The target is a BIG2 domain-containing protein from Providencia.

Target sequence: MPVSELTIDKPIATGVVGEVILLNLTLTPANASNQNATWKSSDTAKATVNTAGKVTLKAAGKVTITATVDDVTVNSVITINEKANNG

Starting antibody Fv, numbered sequentially along each chain: VH: EVQLVQSGAEVKKPGSSVKVSCKASGYTFTNSSMHWVRQAPGQGLEWIGHIIPAKGFVNYNQKFKDRATLTVDKSTSTAYMELSSLRSEDTAVYYCARDDLYRPGNDYFDIWGQGTLVTVSS VL: DIQMTQSPSSVSASVGDRVTITCKASQGIDDQLAWYQQKPGKSPKLLIYAAGNLYSGVPSRFSDSGSGTDFTLTISSLQPEDFATYFCQQDDTAPPTFGGGTKVEIK

Computed backbone of the complex, before any changes:
Amino acid sequence: MPVSELTIDKPIATGVVGEVILLNLTLTPANASNQNATWKSSDTAKATVNTAGKVTLKAAGKVTITATVDDVTVNSVITINEKANNG
Amino acid sequence: EVQLVQSGAEVKKPGSSVKVSCKASGYTFTNSSMHWVRQAPGQGLEWIGHIIPAKGFVNYNQKFKDRATLTVDKSTSTAYMELSSLRSEDTAVYYCARDDLYRPGNDYFDIWGQGTLVTVSS
Amino acid sequence: DIQMTQSPSSVSASVGDRVTITCKASQGIDDQLAWYQQKPGKSPKLLIYAAGNLYSGVPSRFSDSGSGTDFTLTISSLQPEDFATYFCQQDDTAPPTFGGGTKVEIK
């Protein structure tokens, strides 16, 4: 069954350099589980994403993570803050 | 303690299929992705694909996409890799390996199964 | 696919020696490199991930350096249990790919 709808659990997120954000997809129909998801980061210097939707936050700024299943795409816009310095 | 225990060695004829199991214990099965990697005798490692047990999403190395099928059974915490249309070049040790979805960094395999030797001979 | 080229293919060394293994990527992979140890008949074990991050329980004599395309694994003082084959692995670009391995042997 081809995917007709794709949703992402965190379409907007914030985090701190050094943290991980896991992005979860929900497919419609749910039984399309054998379909490959591809992931892209708009700026890999700020954040990387692996094939499971695991986002590693590397540098402060704003980055868009895009997931694609079949021809259906969703985004997560992530704002990354510097670590707090406590001396 | 975290373990991945694989099914036993198999001898197969060309053109047949093999299905290797990988039972996980000691961690929450859905907190990781399960990867399959093979190693031909005296050779390096080759990634076949992964499955994400929480949702059943799969990604395949393009080389294997027409022959490999990755599945999971969440009720038994077991992952399966099936490879069809076997040929002699598929003779290898097949490993399952997990990536922790909460550790920083991309696909890093911190726990590996013991390996399953699949021998394909006429 | 990104090619990972390791050198040397083997090295003979004595206990206590400093051993250096190199890994070169066919394109930039930032810091997205892991190192594994594999003993004969055993599965690989993770040593270092995301370049510079020592995996839990791995002795501090293991370290790495590099970024971009050129990476090294260093064993500062070789121990008897360190005789094994070592693999690098990139995870910057799917599919993950591995180096051909470097066998460390006792002299």

All structures and binding effects here are model predictions, so experiments might show something different.

Q: Heavy Gly105, in CDR-H3, hydrogen-bonds through its backbone to target Lys54 and Thr56. What does Gly105Ser do?

A: Predicted affinity is lower, so the starting design remains the running best. The candidate has no reliably modelled pose, but a backbone lying this close to a target strand may leave little room for a side chain.

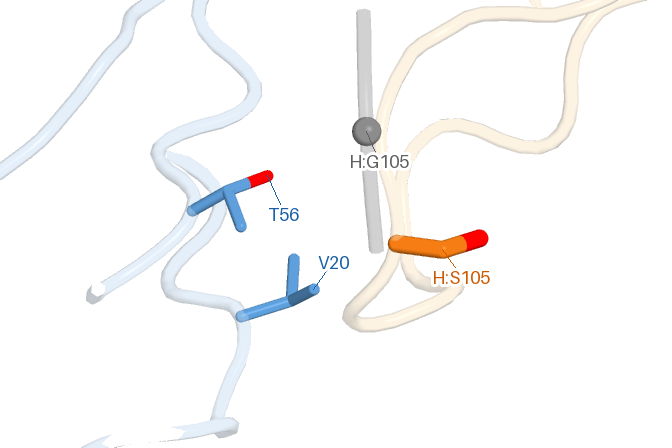
Heavy Gly105Ser is laid onto the earlier pose near target Val20 and Thr56, with the old residue gray, the new one orange and the target's residues blue. Dashes in these pictures mark polar contacts in a single prediction; the description keeps to bonds found in a majority of the models.

Q: In CDR-H3, heavy Asp99 and Asp107 both hydrogen-bond to target Asn50, and Asp99 forms a salt bridge with target Lys54. How does Asp99Thr with Asp107Glu fare?

A: The pair brings a large predicted loss and is dropped. No dependable pose emerges. Changing the shape and reach of these side chains may disrupt the bonding around target Asn50, though neither mutation can be blamed alone.

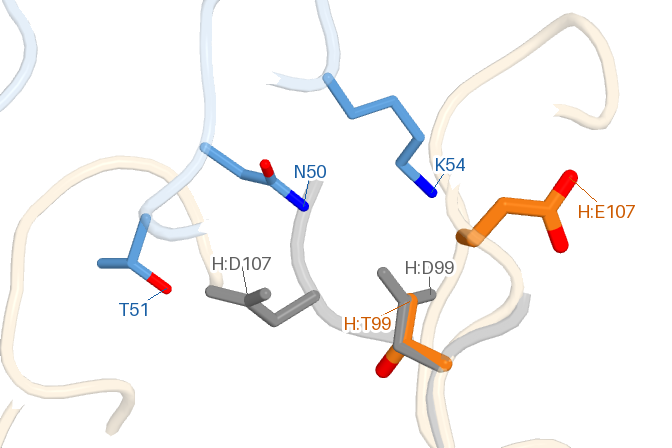
Heavy Asp99Thr and Asp107Glu are overlaid on the earlier pose beside target Asn50, Thr51 and Lys54.

Q: Heavy Leu101, also in CDR-H3, rests against target Leu22. What happens with Leu101Tyr?

A: It is computed to be strongly unfavorable, and leucine stays. The new contacts are uncertain, but a long aromatic side chain with a polar tip may fit poorly where one leucine meets another.

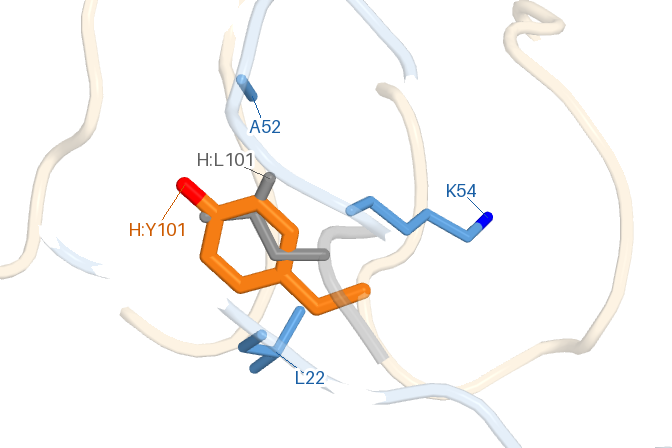
Heavy Leu101Tyr is shown with target Leu22, Ala52 and Lys54.

Q: Heavy Asn106, in CDR-H3, hydrogen-bonds to target Thr48 and lies against Asn50. What follows from Asn106Gly?

A: Predicted affinity is higher, and this candidate becomes the running best. The side-chain contacts disappear, but the Gly106 backbone now bonds to target Lys54, and heavy Asp107 settles against target Thr51. Glycine's flexibility probably lets the loop fit the target strand more closely.

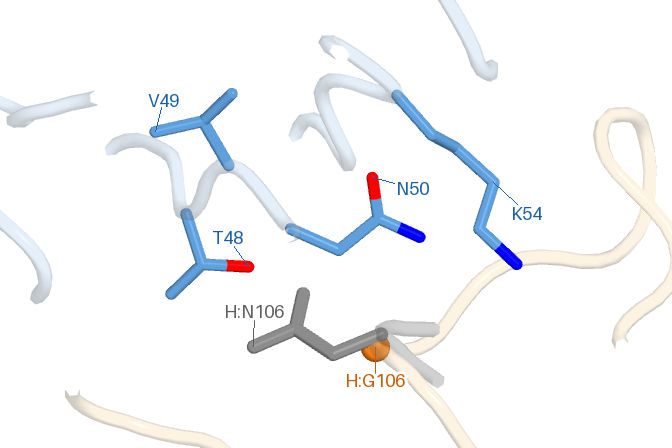
Heavy Asn106Gly appears with target Thr48, Val49, Asn50 and Lys54.

Q: Heavy Asp107 now hydrogen-bonds to target Asn50 and Thr51, while light Pro96, in CDR-L3, only grazes that threonine. What about heavy Asp107Gln with light Pro96Gln?

A: The calculation strongly disfavors the pair, and neither mutation is kept. The binder cannot be placed with confidence. Disturbing the aspartate's hydrogen bonds is a plausible cause, but losing proline's rigidity could also matter.

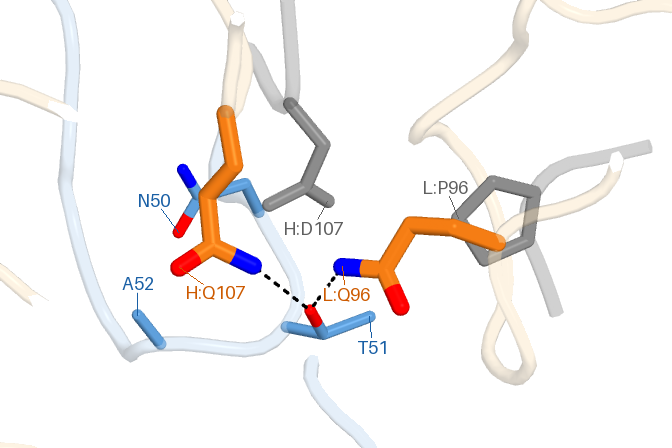
Heavy Asp107Gln and light Pro96Gln are shown with target Asn50, Thr51 and Ala52.

Q: Heavy Phe57, in CDR-H2, leans on target Leu25. What is the effect of Phe57Gln?

A: Predicted affinity is about the same, so the running best is unchanged. Glutamine only skims target Leu25, Leu27, Gln35 and Ala37, which suggests that the ring's packing contributes little overall.

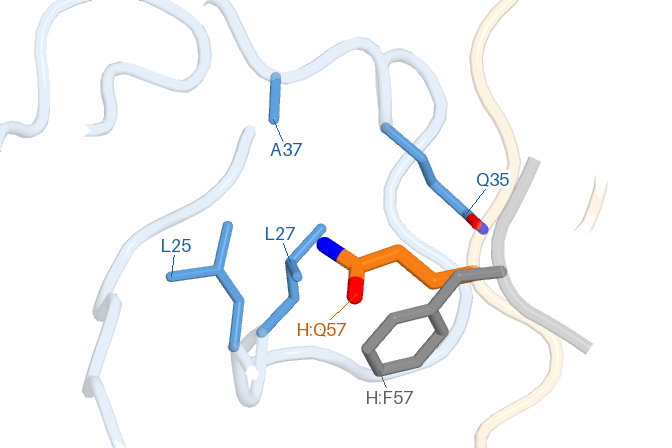
Heavy Phe57Gln is drawn among target Leu25, Leu27, Gln35 and Ala37.

Q: With heavy Phe57 against target Leu25 and heavy Asp107 bonded to target Asn50 and Thr51, what comes of Phe57Tyr plus Asp107Phe?

A: The combination is expected to hurt greatly and is set aside. There is no trustworthy pose to inspect. Phenylalanine cannot make the aspartate's side-chain hydrogen bonds, a likely cost, although this candidate does not separate the mutations.

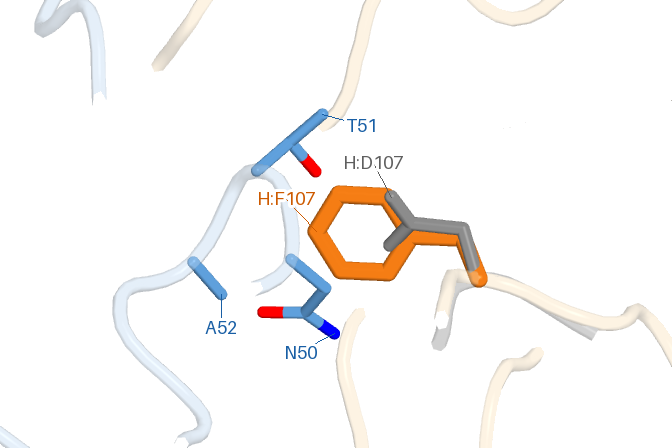
Heavy Asp107Phe is laid onto the earlier pose near target Asn50, Thr51 and Ala52.

Q: Light Asp30, in CDR-L1, makes only glancing contact with target Thr44 and Lys58 in the running best. How does Asp30Thr compare?

A: It is computed to be roughly neutral and is not carried forward. Threonine brushes the same target loop residues, while light Gln32 gains packing against target Thr48. So loose a contact probably depends little on the charge at light position 30.

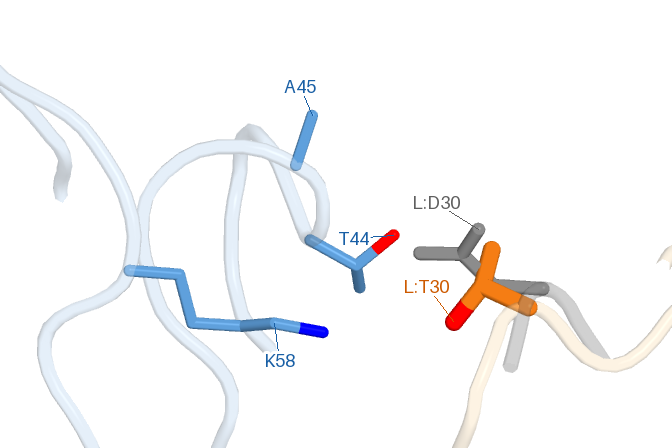
Light Asp30Thr appears beside target Thr44, Ala45 and Lys58.

Q: Heavy Asp99 still has its hydrogen bond to target Asn50 and its salt bridge to Lys54. What does Asp99Asn do?

A: It yields a predicted gain and joins the running best. Asparagine hydrogen-bonds to both target residues. Elsewhere, heavy Val58 meets target Asn34, and light Gln32 meets target Thr48. A neutral amide of similar size may preserve the polar contacts while costing less to remove from water than a charged group.

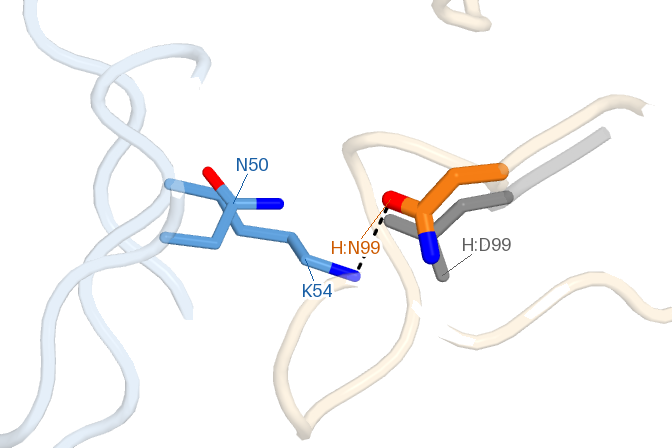
Heavy Asp99Asn is shown with target Asn50 and Lys54.

Q: Heavy Leu101 continues to sit against target Leu22. How does Leu101Asp fare?

A: Predicted affinity is much lower, so leucine is retained. Aspartate still reaches target Leu22, and heavy Pro104 gains contact with target Thr56. However, hydrogen bonds from heavy Gly106 to target Lys54 and from light Asp30 to target Thr44 vanish, as does the packing of heavy Val58 against target Asn34. Taken with the tyrosine result, this suggests a need for a nonpolar side chain of moderate size.

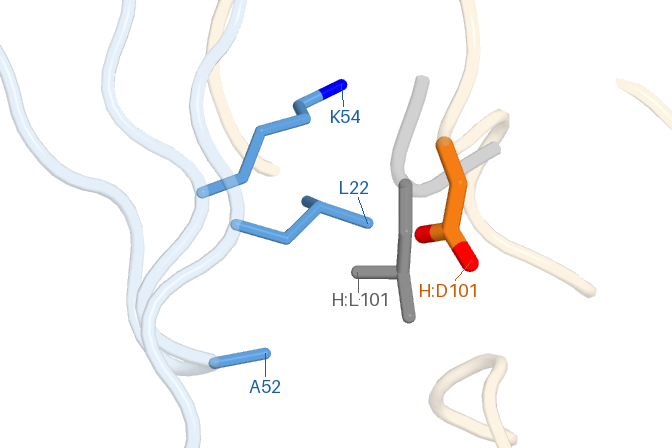
Heavy Leu101Asp is drawn with target Leu22, Ala52 and Lys54.

Q: Heavy Asn59, in CDR-H2, contacts target Asn36 and hydrogen-bonds to the target backbone at Ala37 and Thr51. What happens with Asn59Tyr?

A: The calculation shows no clear preference, and asparagine stays. Tyrosine lies against target Asn36 and Ala37 without those bonds, and light Gln32 loses its packing with target Thr48. The ring's broader surface may roughly offset what is lost.

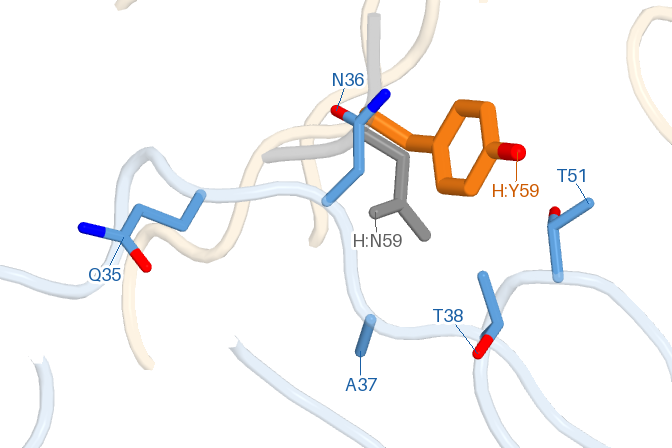
Heavy Asn59Tyr appears with target Gln35, Asn36, Ala37, Thr38 and Thr51.

Q: The backbone of heavy Gly105 remains bonded to target Lys54 and Thr56. What is the effect of Gly105Thr?

A: A large predicted loss leaves glycine in place. Threonine merely brushes target Lys54. Although heavy Tyr102 gains contact with target Leu22, heavy Asn99 loses its bond to target Asn50, heavy Pro104 leaves target Val20, and heavy Asp107 loses its bond to the target Thr51 backbone. As with serine, an added side chain probably pushes the loop out of position.

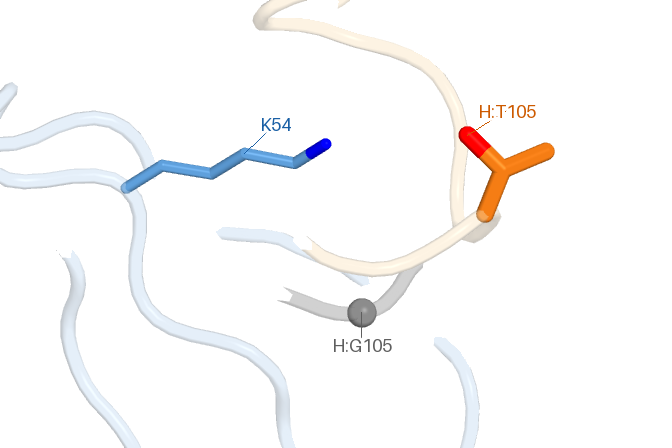
Heavy Gly105Thr is shown near target Lys54, with the old binder laid onto the new pose.

Q: In CDR-H2, heavy Pro53 has no lasting target contact, while heavy Phe57 now rests on target Leu25, Leu27 and Ser33. What comes of Pro53Thr with Phe57Gln?

A: The pair is favored by the calculation, and both mutations enter the running best. Thr53 likewise makes no consistent contact, and Gln57 only grazes target Leu25, Leu27 and Gln35. Heavy Lys55 gains a hydrogen bond to the target Leu25 backbone, heavy Val58 shifts from target Asn34 to Gln35, and heavy Asn99 loses its bond to target Asn50. Replacing proline may let the loop resettle. Phe57Gln alone is about neutral in an earlier design, but Pro53Thr is not tested alone, so the credit stays with the pair.

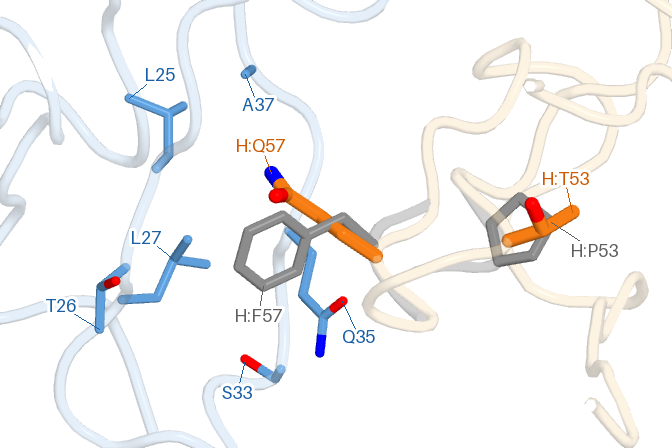
Heavy Pro53Thr and Phe57Gln are drawn with target Leu25, Leu27, Ser33 and Gln35.

Q: Heavy Gly56, in CDR-H2, skims target Gln35, and light Asp30 hydrogen-bonds to target Thr44. What about heavy Gly56Ser with light Asp30Ser?

A: Little change in affinity is predicted, and neither is adopted. Heavy Ser56 keeps the faint contact, while light Ser30 has no persistent partner. The bond to target Thr44 appears to matter little.

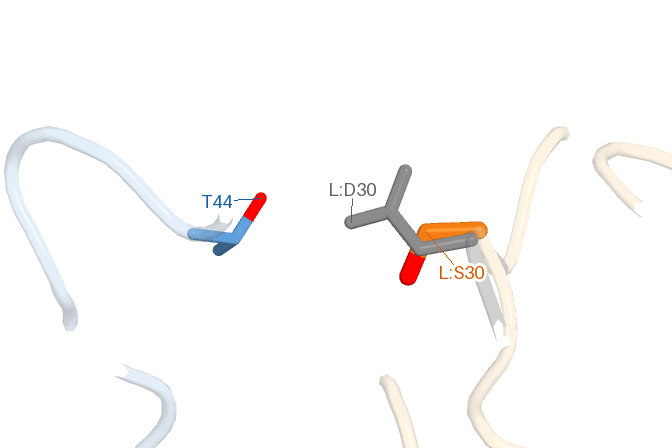
Light Asp30Ser appears beside target Thr44.

Q: Heavy Asp107 nestles against target Asn50 and Thr51 and hydrogen-bonds to both, including the Thr51 backbone. What does Asp107Gly do?

A: It is expected to hurt, so aspartate is kept. Glycine scarcely reaches target Asn50. Hydrogen bonds also disappear from heavy His50 to target Thr51, heavy Lys55 to target Leu25, and heavy Gly105 to target Lys54. New packing of heavy Leu101 against target Lys54 and light Ala94 against target Thr51 apparently cannot compensate. The aspartate probably anchors a wider polar network.

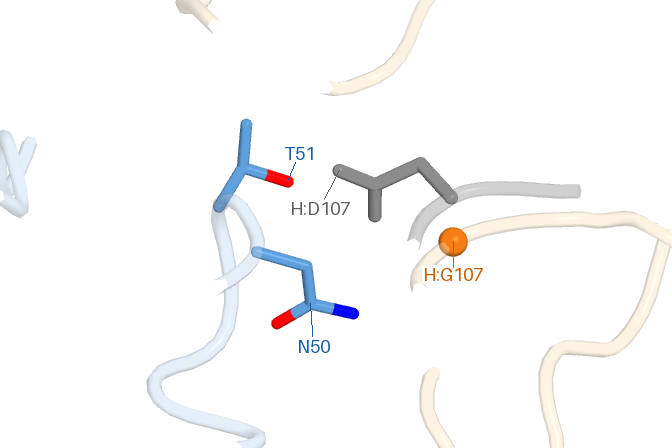
Heavy Asp107Gly is shown with target Asn50 and Thr51.

Q: In CDR-H2, heavy His50 hydrogen-bonds to target Thr51 and presses against it and Ala52, while heavy Gln57 brushes target Leu25, Leu27 and Gln35. How does His50Glu with Gln57Thr fare?

A: This candidate is computed to be highly unfavorable and is discarded. Its pose is uncertain. Glutamate would replace the ring with a negative charge at a patch that heavy Asp107 already contacts, which may be costly, though a role for Gln57Thr cannot be excluded.

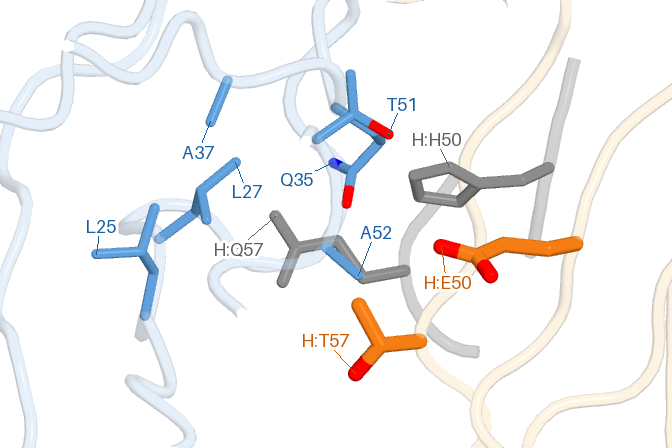
Heavy His50Glu and Gln57Thr appear with target Leu25, Leu27, Gln35, Thr51 and Ala52.

Q: Heavy Ile52, in CDR-H2, sits against target Ala52, and heavy Asn59 contacts target Asn36 and bonds to the Ala37 backbone. What follows from Ile52Pro with Asn59Gln?

A: Predicted affinity is far lower, and the running best stands. Proline hardly reaches target Ala52, while glutamine keeps the backbone bond but not the packing with target Asn36. Heavy Gln57 gains packing against target Leu27, and heavy Lys55 loses its bond to target Leu25. Poorer packing or a distorted loop could be responsible, and either mutation may contribute.

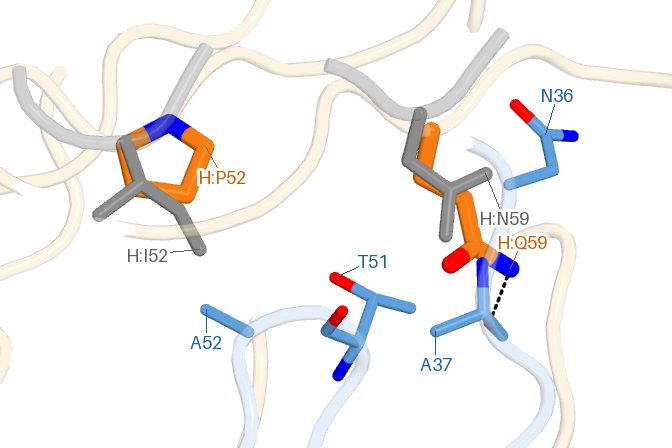
Heavy Ile52Pro and Asn59Gln are drawn with target Asn36, Ala37, Thr51 and Ala52.

Q: Which design is best overall?

A: It carries heavy Pro53Thr, Phe57Gln, Asp99Asn and Asn106Gly. Its predicted affinity is far higher than the starting design's, and its interface is modelled with confidence.

Final sequence: VH: EVQLVQSGAEVKKPGSSVKVSCKASGYTFTNSSMHWVRQAPGQGLEWIGHIITAKGQVNYNQKFKDRATLTVDKSTSTAYMELSSLRSEDTAVYYCARNDLYRPGGDYFDIWGQGTLVTVSS VL: DIQMTQSPSSVSASVGDRVTITCKASQGIDDQLAWYQQKPGKSPKLLIYAAGNLYSGVPSRFSDSGSGTDFTLTISSLQPEDFATYFCQQDDTAPPTFGGGTKVEIK

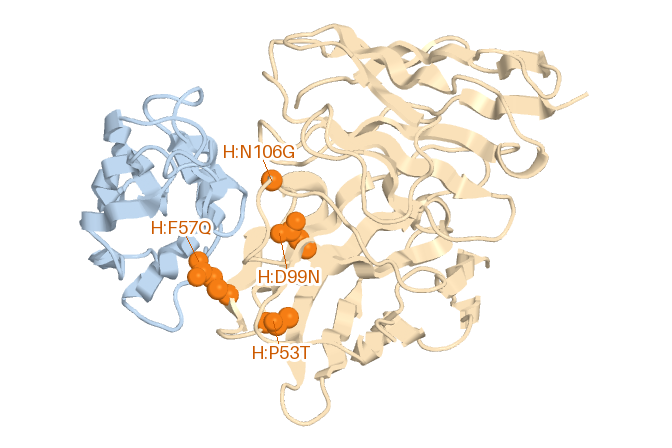
The whole final complex shows the target in pale blue, the binder in pale orange and the side chains that differ from the start as orange spheres.

Q: What does this target want from a binder?

A: The predictions favor a CDR-H3 whose backbone lies close to the target strand bearing Lys54 and Thr56, bonding through heavy Asp100, Arg103, Gly105 and Gly106. Glycine is preferred at heavy 105 and 106. Around target Asn50, Thr51 and Lys54, they favor short polar side chains, with asparagine at heavy 99 and aspartate at heavy 107. Nonpolar contact comes from heavy Leu101 on target Leu22 and heavy Pro104 on target Val20.

In CDR-H2, the favored design keeps heavy His50 and Ile52 against the target loop at Thr51 and Ala52, and pairs heavy Thr53 with Gln57, though these preferences rest on combined mutations. Heavy 59 accepts asparagine or tyrosine, and light 30 tolerates small polar residues. Light Asp31 forms a salt bridge with target Lys58, but its importance is untested.

The predictions argue against adding a side chain at heavy 105, placing an acidic or bulky aromatic residue at heavy 101, or replacing heavy Asp107. Less certainly, they also argue against glutamate at heavy 50 and proline at heavy 52.